Designing a minibinder for a DUF4489 protein

A site built from beta strands poses a mixed chemical problem. Its exposed backbone needs hydrogen bond partners, while its side chains, which here include aromatic rings and acidic groups, call for very different neighbors. The target is a DUF4489 domain-containing protein from a Clostridiaceae bacterium.

Target sequence: MPEYDKYEKDDYKKDDRKDDYKKDDHDCGCAKCCEPGHPLPKPILFECGNGGGFTFSANCSNSKEENATCICTPKTVANVTVDTSCLCRPKVKIEFSSIIHFIPDNDGHAQLEFDLVRCCKDFPECVIGTWNYEIEDDDKFAKSFCFDYCDCSTCPGCCTYIVKCRPVFVKDATICVTNCQLAVFAQGH

The starting minibinder, 67 residues long: RVIRRYELSLNGRVVATIELDEDLRVVQIQSFLNFAAYRVGKGRFRVLDRRTDRWYPVLLEDMRRLN

Predicted starting complex, target first:
């Protein structure tokens, strides 16, 4: 019986992101298969970015009736760029990890905000997720802080994912965020 | 320890999930898309919609508990 070639082609990158990543390559499919077999996996783009350590050390004057937002410039704690131009309806898994260090002066109180920002070429910058962490304690400690996110609403293109951190408030404490790492996995439809 | 989880909704749409400890302190808030939720007092929250720059007060007692 004649075999019909109905497979769509996938476009995939090799191991070097500085290589030519052309939009016009429409090889998006699995290899043509003449045998019964296991489902073939779709190509995955994987990128990692690391951030350095930093410290927010502030005492914000807050209203005693409610917490005030601290006016501190958000700091980029990690970023990573992924080019999904050759993926059909890309979906991106974003994973962030860090260590939060809390150093109170007597009884300290702090809240951090982490924004996940997507910045794609030719598109407005967009906050796509926000995570808040609050602590009140008279003892110092360090804690792993992690989150993940699935971005299923992005268009194909070269996008930078950025994690920005700012203190919402810091009272009688120093708070540090260290060991920041951001990873993205992208796959086409 | 004991983590209580809540869904924060505006107009029937879940816009954040909130994890509190046994003292009702925020362990973590995850806000979706262009929303940002904040604790402003014991059992009191407010949500910013970044698209409209509007704030919405929400009480913990009006949230759906998940566990």
């Amino acid at each position: 019986m004649p075999e019909y070639d109905k497979y769509e082609k996938d476009d995939y990158k090799k191991d070097d992101r500085k290589d030519d990543y052309k939009k016009d390559d429409h090889d998006c499919g699995c290899a043509k298969c003449c045998e019964p077999g296991h489902p073939l996996p779709k190509p995955i783009l994987f990128e990692c970015g690391n951030g350095g350590g930093f410290t927010f050390s502030a005492n914000c004057s807050n209203s005693k009736e409610e917490n005030a937002t601290c006016i501190c410039t958000p700091k980029t704690v990690a970023n990573v760029t992924v080019d999904t131009s050759c993926l059909c309806r890309p979906k991106v898994k974003i994973e962030f990890s860090s260590i939060i260090h809390f150093i109170p002066d007597n009884d300290g109180h702090a809240q951090l905000e982490f924004d996940l920002v997507r910045c794609c070429k030719d598109f407005p910058e967009c906050v796509i997720g926000t995570w808040n962490y609050e602590i009140e304690d008279d003892d110092k400690f360090a804690k792993s802080f992690c989150f993940d996110y699935c971005d299923c609403s992005t268009c194909p293109g070269c996008c930078t994912y950025i994690v920005k951190c700012r203190p919402v408030f810091v009272k009688d404490a120093t708070i540090c965020v260290t060991n920041c790492q951001l990873a993205v996995f992208a796959q086409g439809h | 320890r004991v983590i209580r989880r809540y869904e924060l909704s505006l107009n029937g749409r879940v816009v954040a999930t909130i994890e509190l400890d046994e003292d009702l302190r925020v362990v973590q808030i995850q806000s979706f898309l262009n929303f940002a939720a904040y604790r402003v007092g014991k059992g009191r929250f407010r949500v910013l919609d970044r698209r409209t720059d509007r704030w919405y007060p929400v009480l913990l007692e009006d949230m759906r508990r998940l566990n």

At the start, the binder's third strand pairs with the target strand around T130 and N132, while its fourth strand and loops reach toward charged target residues. Each trial mutates the reference, meaning the best binder so far, and residues belong to the binder unless marked as the target's. Nothing here is measured: all structures and effects on binding are computed.

Problem 1. Y38, on the fourth strand, hydrogen bonds to target E113 and R166 and rests against target E113 and V168. Loop residue R50 forms salt bridges with target E113 and D115 and hydrogen bonds to target T130. What do Y38F and R50V do?

Solution. The variant is predicted to bind more weakly, and it has no reliable placement on the target. Losing the hydroxyl and the positive charge probably removes polar anchors, though their effects cannot be separated.

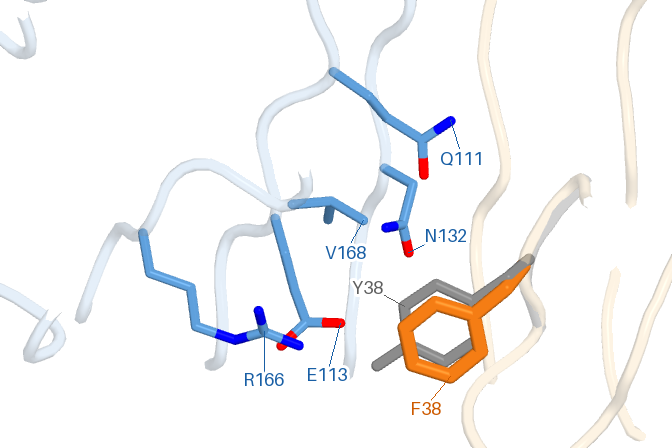
Y38F overlaid on the earlier pose, with the old side chain gray, the new one orange, and target residues including E113 and R166 blue. Each close-up shows one of several predicted models, with close polar atoms joined by dashes; the discussion ignores those that don't recur across predictions.

Problem 2. Loop residue R25 forms a salt bridge with target E136, and Q28 on the third strand grazes target W131, N132, F145 and C146. How do R25S and Q28A fare?

Solution. The pair is computed to be unfavorable, leaving the binding geometry uncertain. Both side chains get shorter and may no longer reach their neighbors.

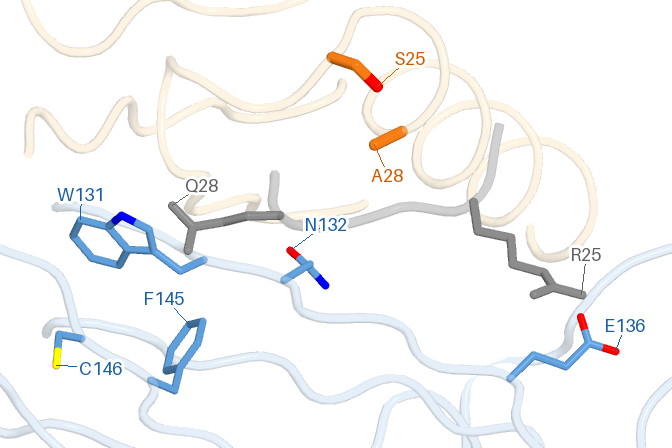
R25S and Q28A overlaid on the earlier pose, near target W131, E136 and F145.

Problem 3. Q28S shortens the side chain near target W131, while Y38L replaces the partner of target E113 and R166. What follows?

Solution. The modelled interaction gets weaker, and no dependable pose emerges. Leucine cannot make tyrosine's side-chain hydrogen bonds, a plausible cause, although Q28S may contribute.

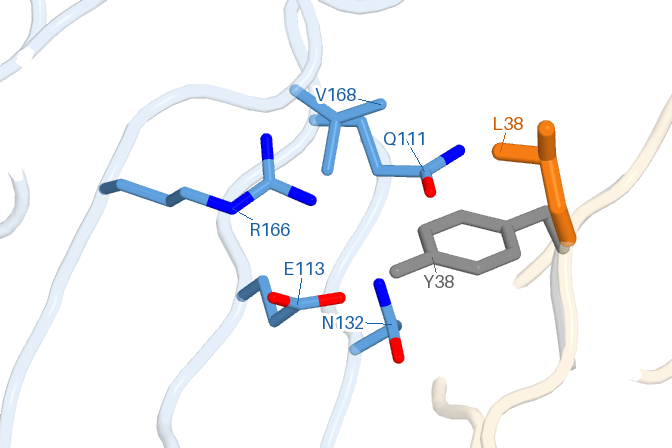
Y38L overlaid on the earlier pose, near target E113, R166 and V168.

Problem 4. Q30, on the third strand, lies against target W131. What does Q30L do?

Solution. It is predicted to be helpful, and this variant becomes the reference. L30 still meets target W131, and I29 now nestles against target N132. A nonpolar side chain may suit the tryptophan ring in this setting.

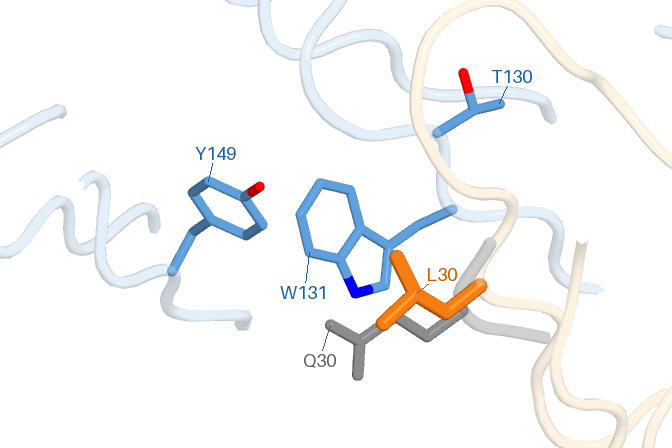
Q30L beside target T130, W131 and Y149.

Problem 5. I29 touches target N132 and pairs with its backbone, while R46 on the fifth strand has no lasting target contact. What about I29T with R46Q?

Solution. This variant is predicted to bind much worse and cannot be placed with confidence. Threonine may support the pairing strand less well than the more hydrophobic isoleucine, but R46Q could also matter.

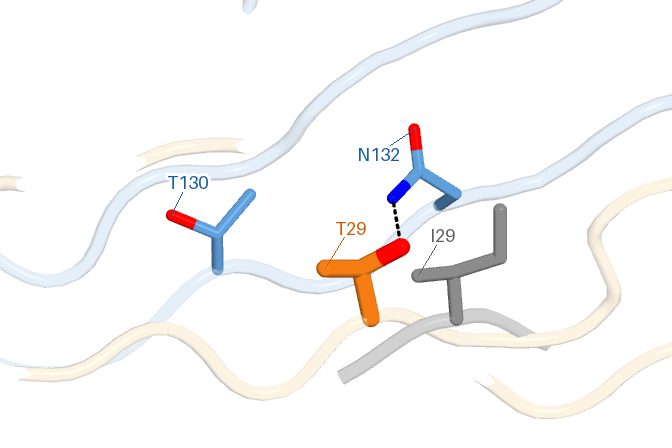
I29T beside target T130 and N132.

Problem 6. On the fourth strand, A37 brushes target N132 and R39 forms a salt bridge with target E134. What happens with A37R and R39S?

Solution. Together they are predicted to be very harmful, and the pose is unresolved. Moving the arginine plausibly sacrifices the salt bridge while crowding a small position.

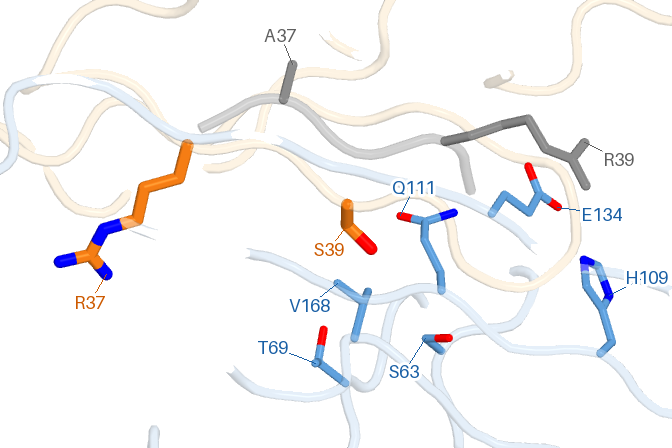
A37R and R39S overlaid on the earlier pose, near target H109, Q111 and E134.

Problem 7. Q28 and L30 both lean on target W131. What if they trade side chains through Q28L and L30Q?

Solution. The design is predicted to bind far more tightly and becomes the reference. L28 contacts target W131, Y133 and F145, Q30 stays against target W131, and V27 gains a backbone hydrogen bond to target E134. Some contacts lapse, including the salt bridge from R50 to target E113. Since L30Q restores the starting residue, the gain over the start belongs to Q28L, probably because leucine fits the aromatic patch.

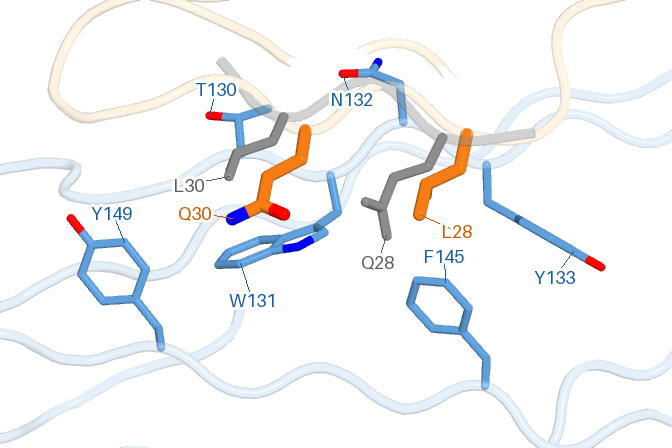
Q28L and L30Q beside target W131, Y133 and F145.

Problem 8. V27 pairs with the backbone of target E134, and R50 engages target D115, V127 and T130. How do V27L and R50Y affect binding?

Solution. The modelled interaction gets much weaker, with no trustworthy pose. Tyrosine cannot replace a salt bridge, and leucine favors strands less than valine does, so either could be responsible.

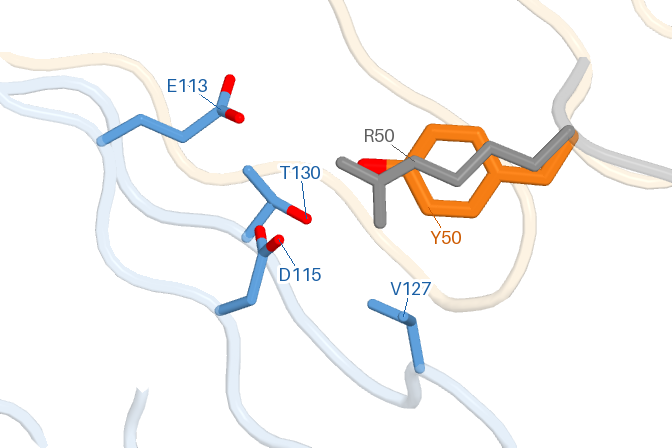
R50Y overlaid on the earlier pose, near target D115, V127 and T130.

Problem 9. S31 pairs with the backbone of target T130, a residue R50 also hydrogen bonds to. What comes of S31Q with R50V?

Solution. The combination is computed to be strongly unfavorable. The binder adopts a different pose, with Q31 meeting target G53, F54, T55 and V177, and V50 making only glancing contact. Losing the arginine may help dislodge it from the original site.

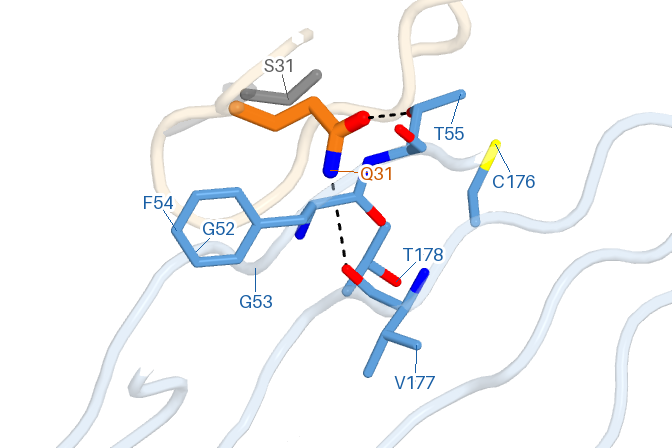
S31Q near target G53, F54, T55 and V177, with the old binder overlaid on the new pose.

Problem 10. R13, on the second strand, has no persistent target contact, and loop residue L33 pairs with the backbone of target I128. What do R13E and L33R bring?

Solution. The variant is predicted to bind better and is carried forward as the reference. R33 keeps the backbone bond, and E13 forms no stable contact. The contacts do not explain the gain or show which mutation supplies it.

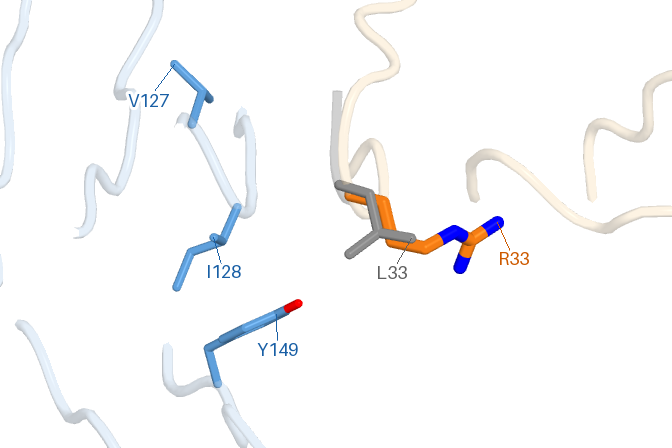
L33R beside target V127, I128 and Y149.

Problem 11. A36, on the fourth strand, skims target T130, and R50 pairs its charge with target D115. How does the binder respond to A36L and R50V?

Solution. It is predicted to bind far more weakly, without a settled placement. Valine gives up the charge pairing, and leucine may be too bulky at position 36.

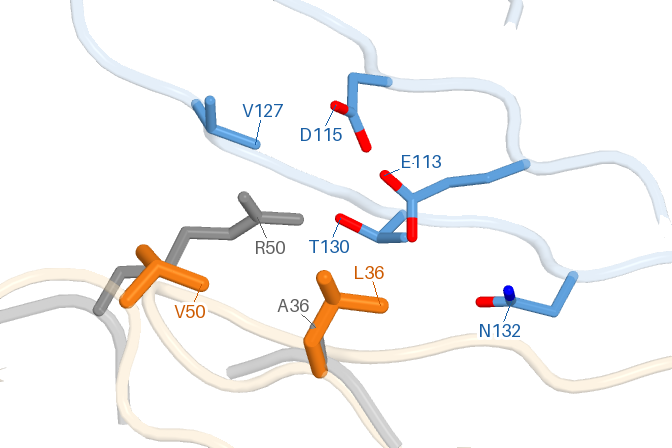
A36L and R50V overlaid on the earlier pose, near target D115, V127 and T130.

Problem 12. I29 bonds to the backbone of target N132, and Y38 bridges target E113 and R166. What is the effect of I29H and Y38K?

Solution. They are predicted to be very harmful, and no clear pose results. Lysine might suit target E113, but it lacks the ring and could repel target R166. Histidine may also disturb the pairing strand.

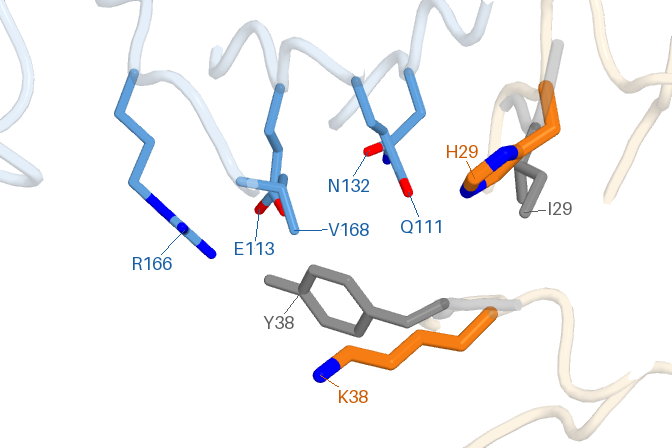
I29H and Y38K beside target E113, N132 and R166.

Problem 13. Loop residue N34 only grazes target V127. What does N34P change?

Solution. Modelled binding becomes much weaker. P34 makes no sustained contact, and neighboring R33 loses its backbone bond to target I128. R33 instead rests against that residue, hydrogen bonds to target S153 and approaches the like charge of target R118. Proline's rigid backbone probably reshapes the loop.

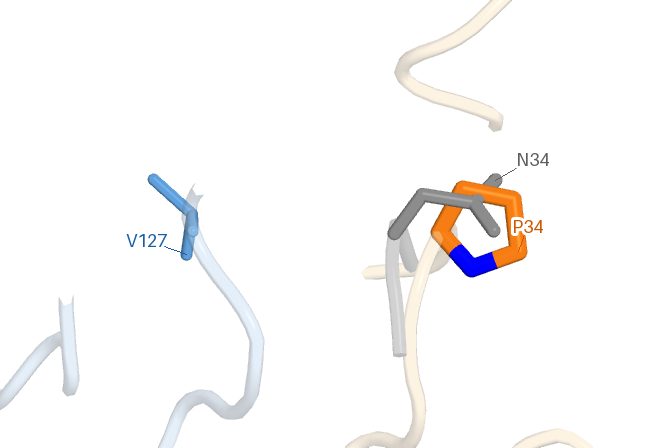
N34P beside target V127.

Problem 14. In the reference, R25 makes only light contact with target E136. How does R25F fare?

Solution. It is computed to be unfavorable. F25 finds no regular partner, and R39 loses its salt bridge to target E134, although V26 gains contact there and R50 regains target E113. Removing a positive charge beside this acidic stretch may be the cost.

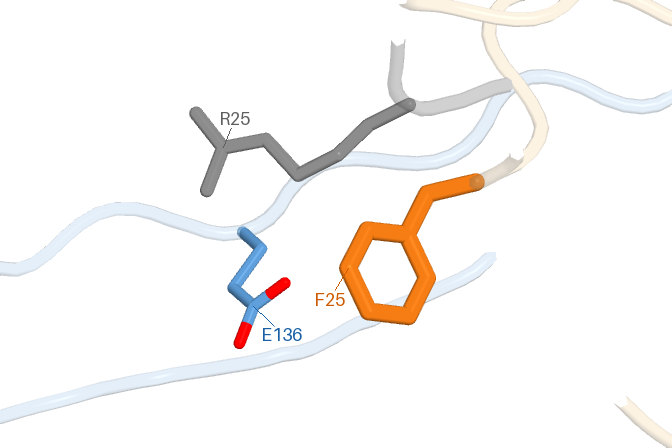
R25F beside target E136.

Problem 15. Y38 lies against target E113 and hydrogen bonds to it and to target R166. What happens with Y38S?

Solution. The design is predicted to bind much worse. S38 merely brushes target Q111 and N132. V27 and R33 lose their backbone bonds and L28 leaves target Y133, despite contacts gained by V26 and R50. Serine's hydroxyl probably cannot reach far enough, and the wider losses suggest that tyrosine steadies the whole interface.

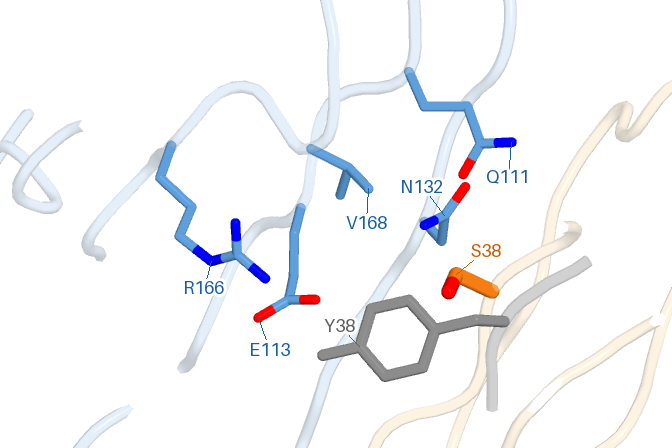
Y38S beside target Q111, E113, N132 and R166.

Problem 16. Q30 sits against target W131, and S31 pairs with target T130. What do Q30E and S31T do?

Solution. The modelled interaction weakens sharply, and its geometry is uncertain. A new negative charge may be unwelcome at an acid-rich site, or threonine's extra methyl may crowd its surroundings.

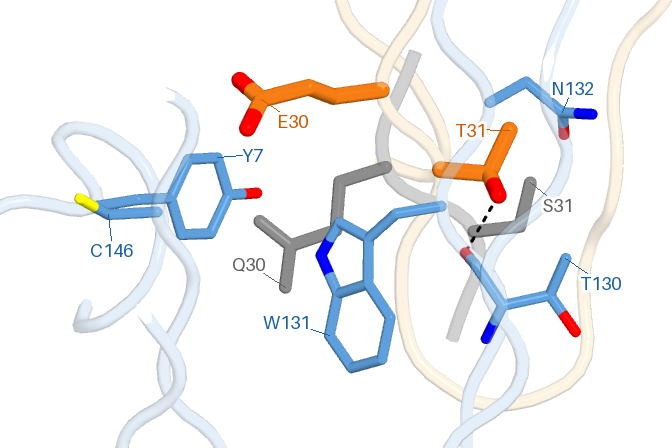
Q30E and S31T beside target T130, W131 and N132.

Problem 17. I29 and S31 make backbone bonds to target N132 and T130, respectively. What follows from I29H and S31Y?

Solution. The pair is computed to be highly unfavorable, with no convincing placement. Alternate strand residues point the same way, so these rings may crowd the same face.

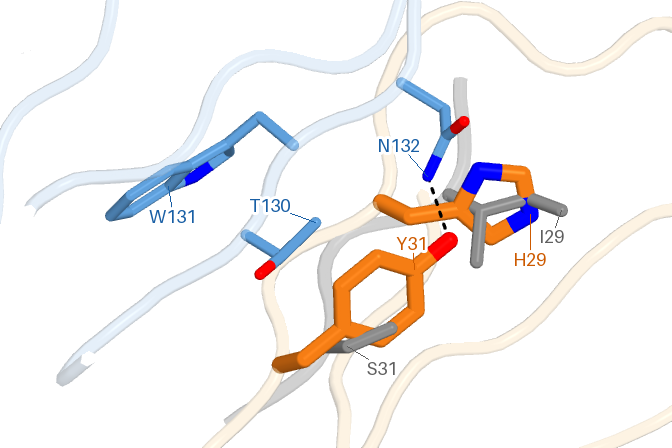
I29H and S31Y beside target T130, W131 and N132.

Problem 18. R25 lightly touches target E136, and I29 pairs with target N132. What results from R25V and I29T?

Solution. The variant is predicted to bind far more weakly. The pose shifts, T29 keeps its backbone bond, V25 gains one to target E136, and V26 and R50 add contacts. These gains do not explain the outcome, though losing isoleucine's nonpolar bulk or arginine's charge might.

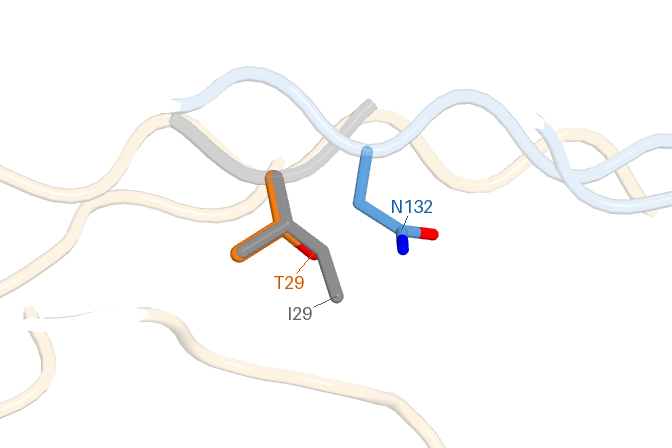
I29T beside target N132, with the old binder overlaid on the new pose.

The best design overall comes from trial 10 and carries R13E, Q28L and L33R. It is predicted to bind far better than the start, with a confidently modelled interface.

Final sequence: RVIRRYELSLNGEVVATIELDEDLRVVLIQSFRNFAAYRVGKGRFRVLDRRTDRWYPVLLEDMRRLN

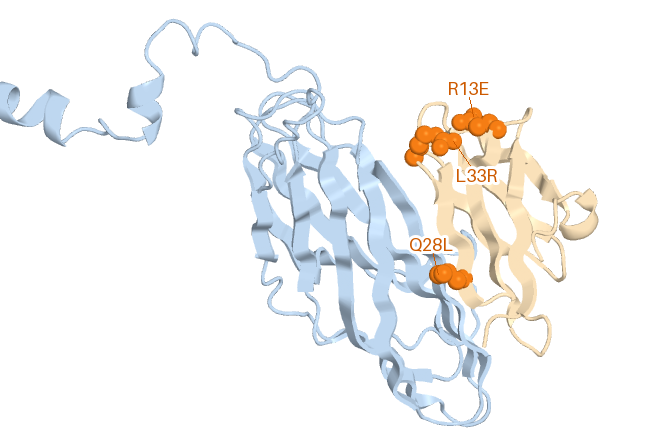
The final complex, with the target pale blue, the binder pale orange and side chains that differ from the start as orange spheres.

The predictions favor a binder whose backbone at positions 27, 29, 31 and 33 pairs with target E134, N132, T130 and I128, respectively. Leucine at 28 against target W131, Y133 and F145 gives the clearest gain, with glutamine sufficient at 30. They also favor tyrosine at 38 to reach target E113 and R166, and arginine over phenylalanine at 25. Arginines at 39 and 50, facing target E134 and D115, appear worth keeping, as do isoleucine at 29 and a small serine at 31, though that evidence comes from paired mutations. E13 and R33 are likewise supported only together.

The predictions argue against proline at 34 and a short side chain at 38. More tentatively, they disfavor rings at 29 and 31, an acid at 30, and removing the positive charges that face the target's acidic residues.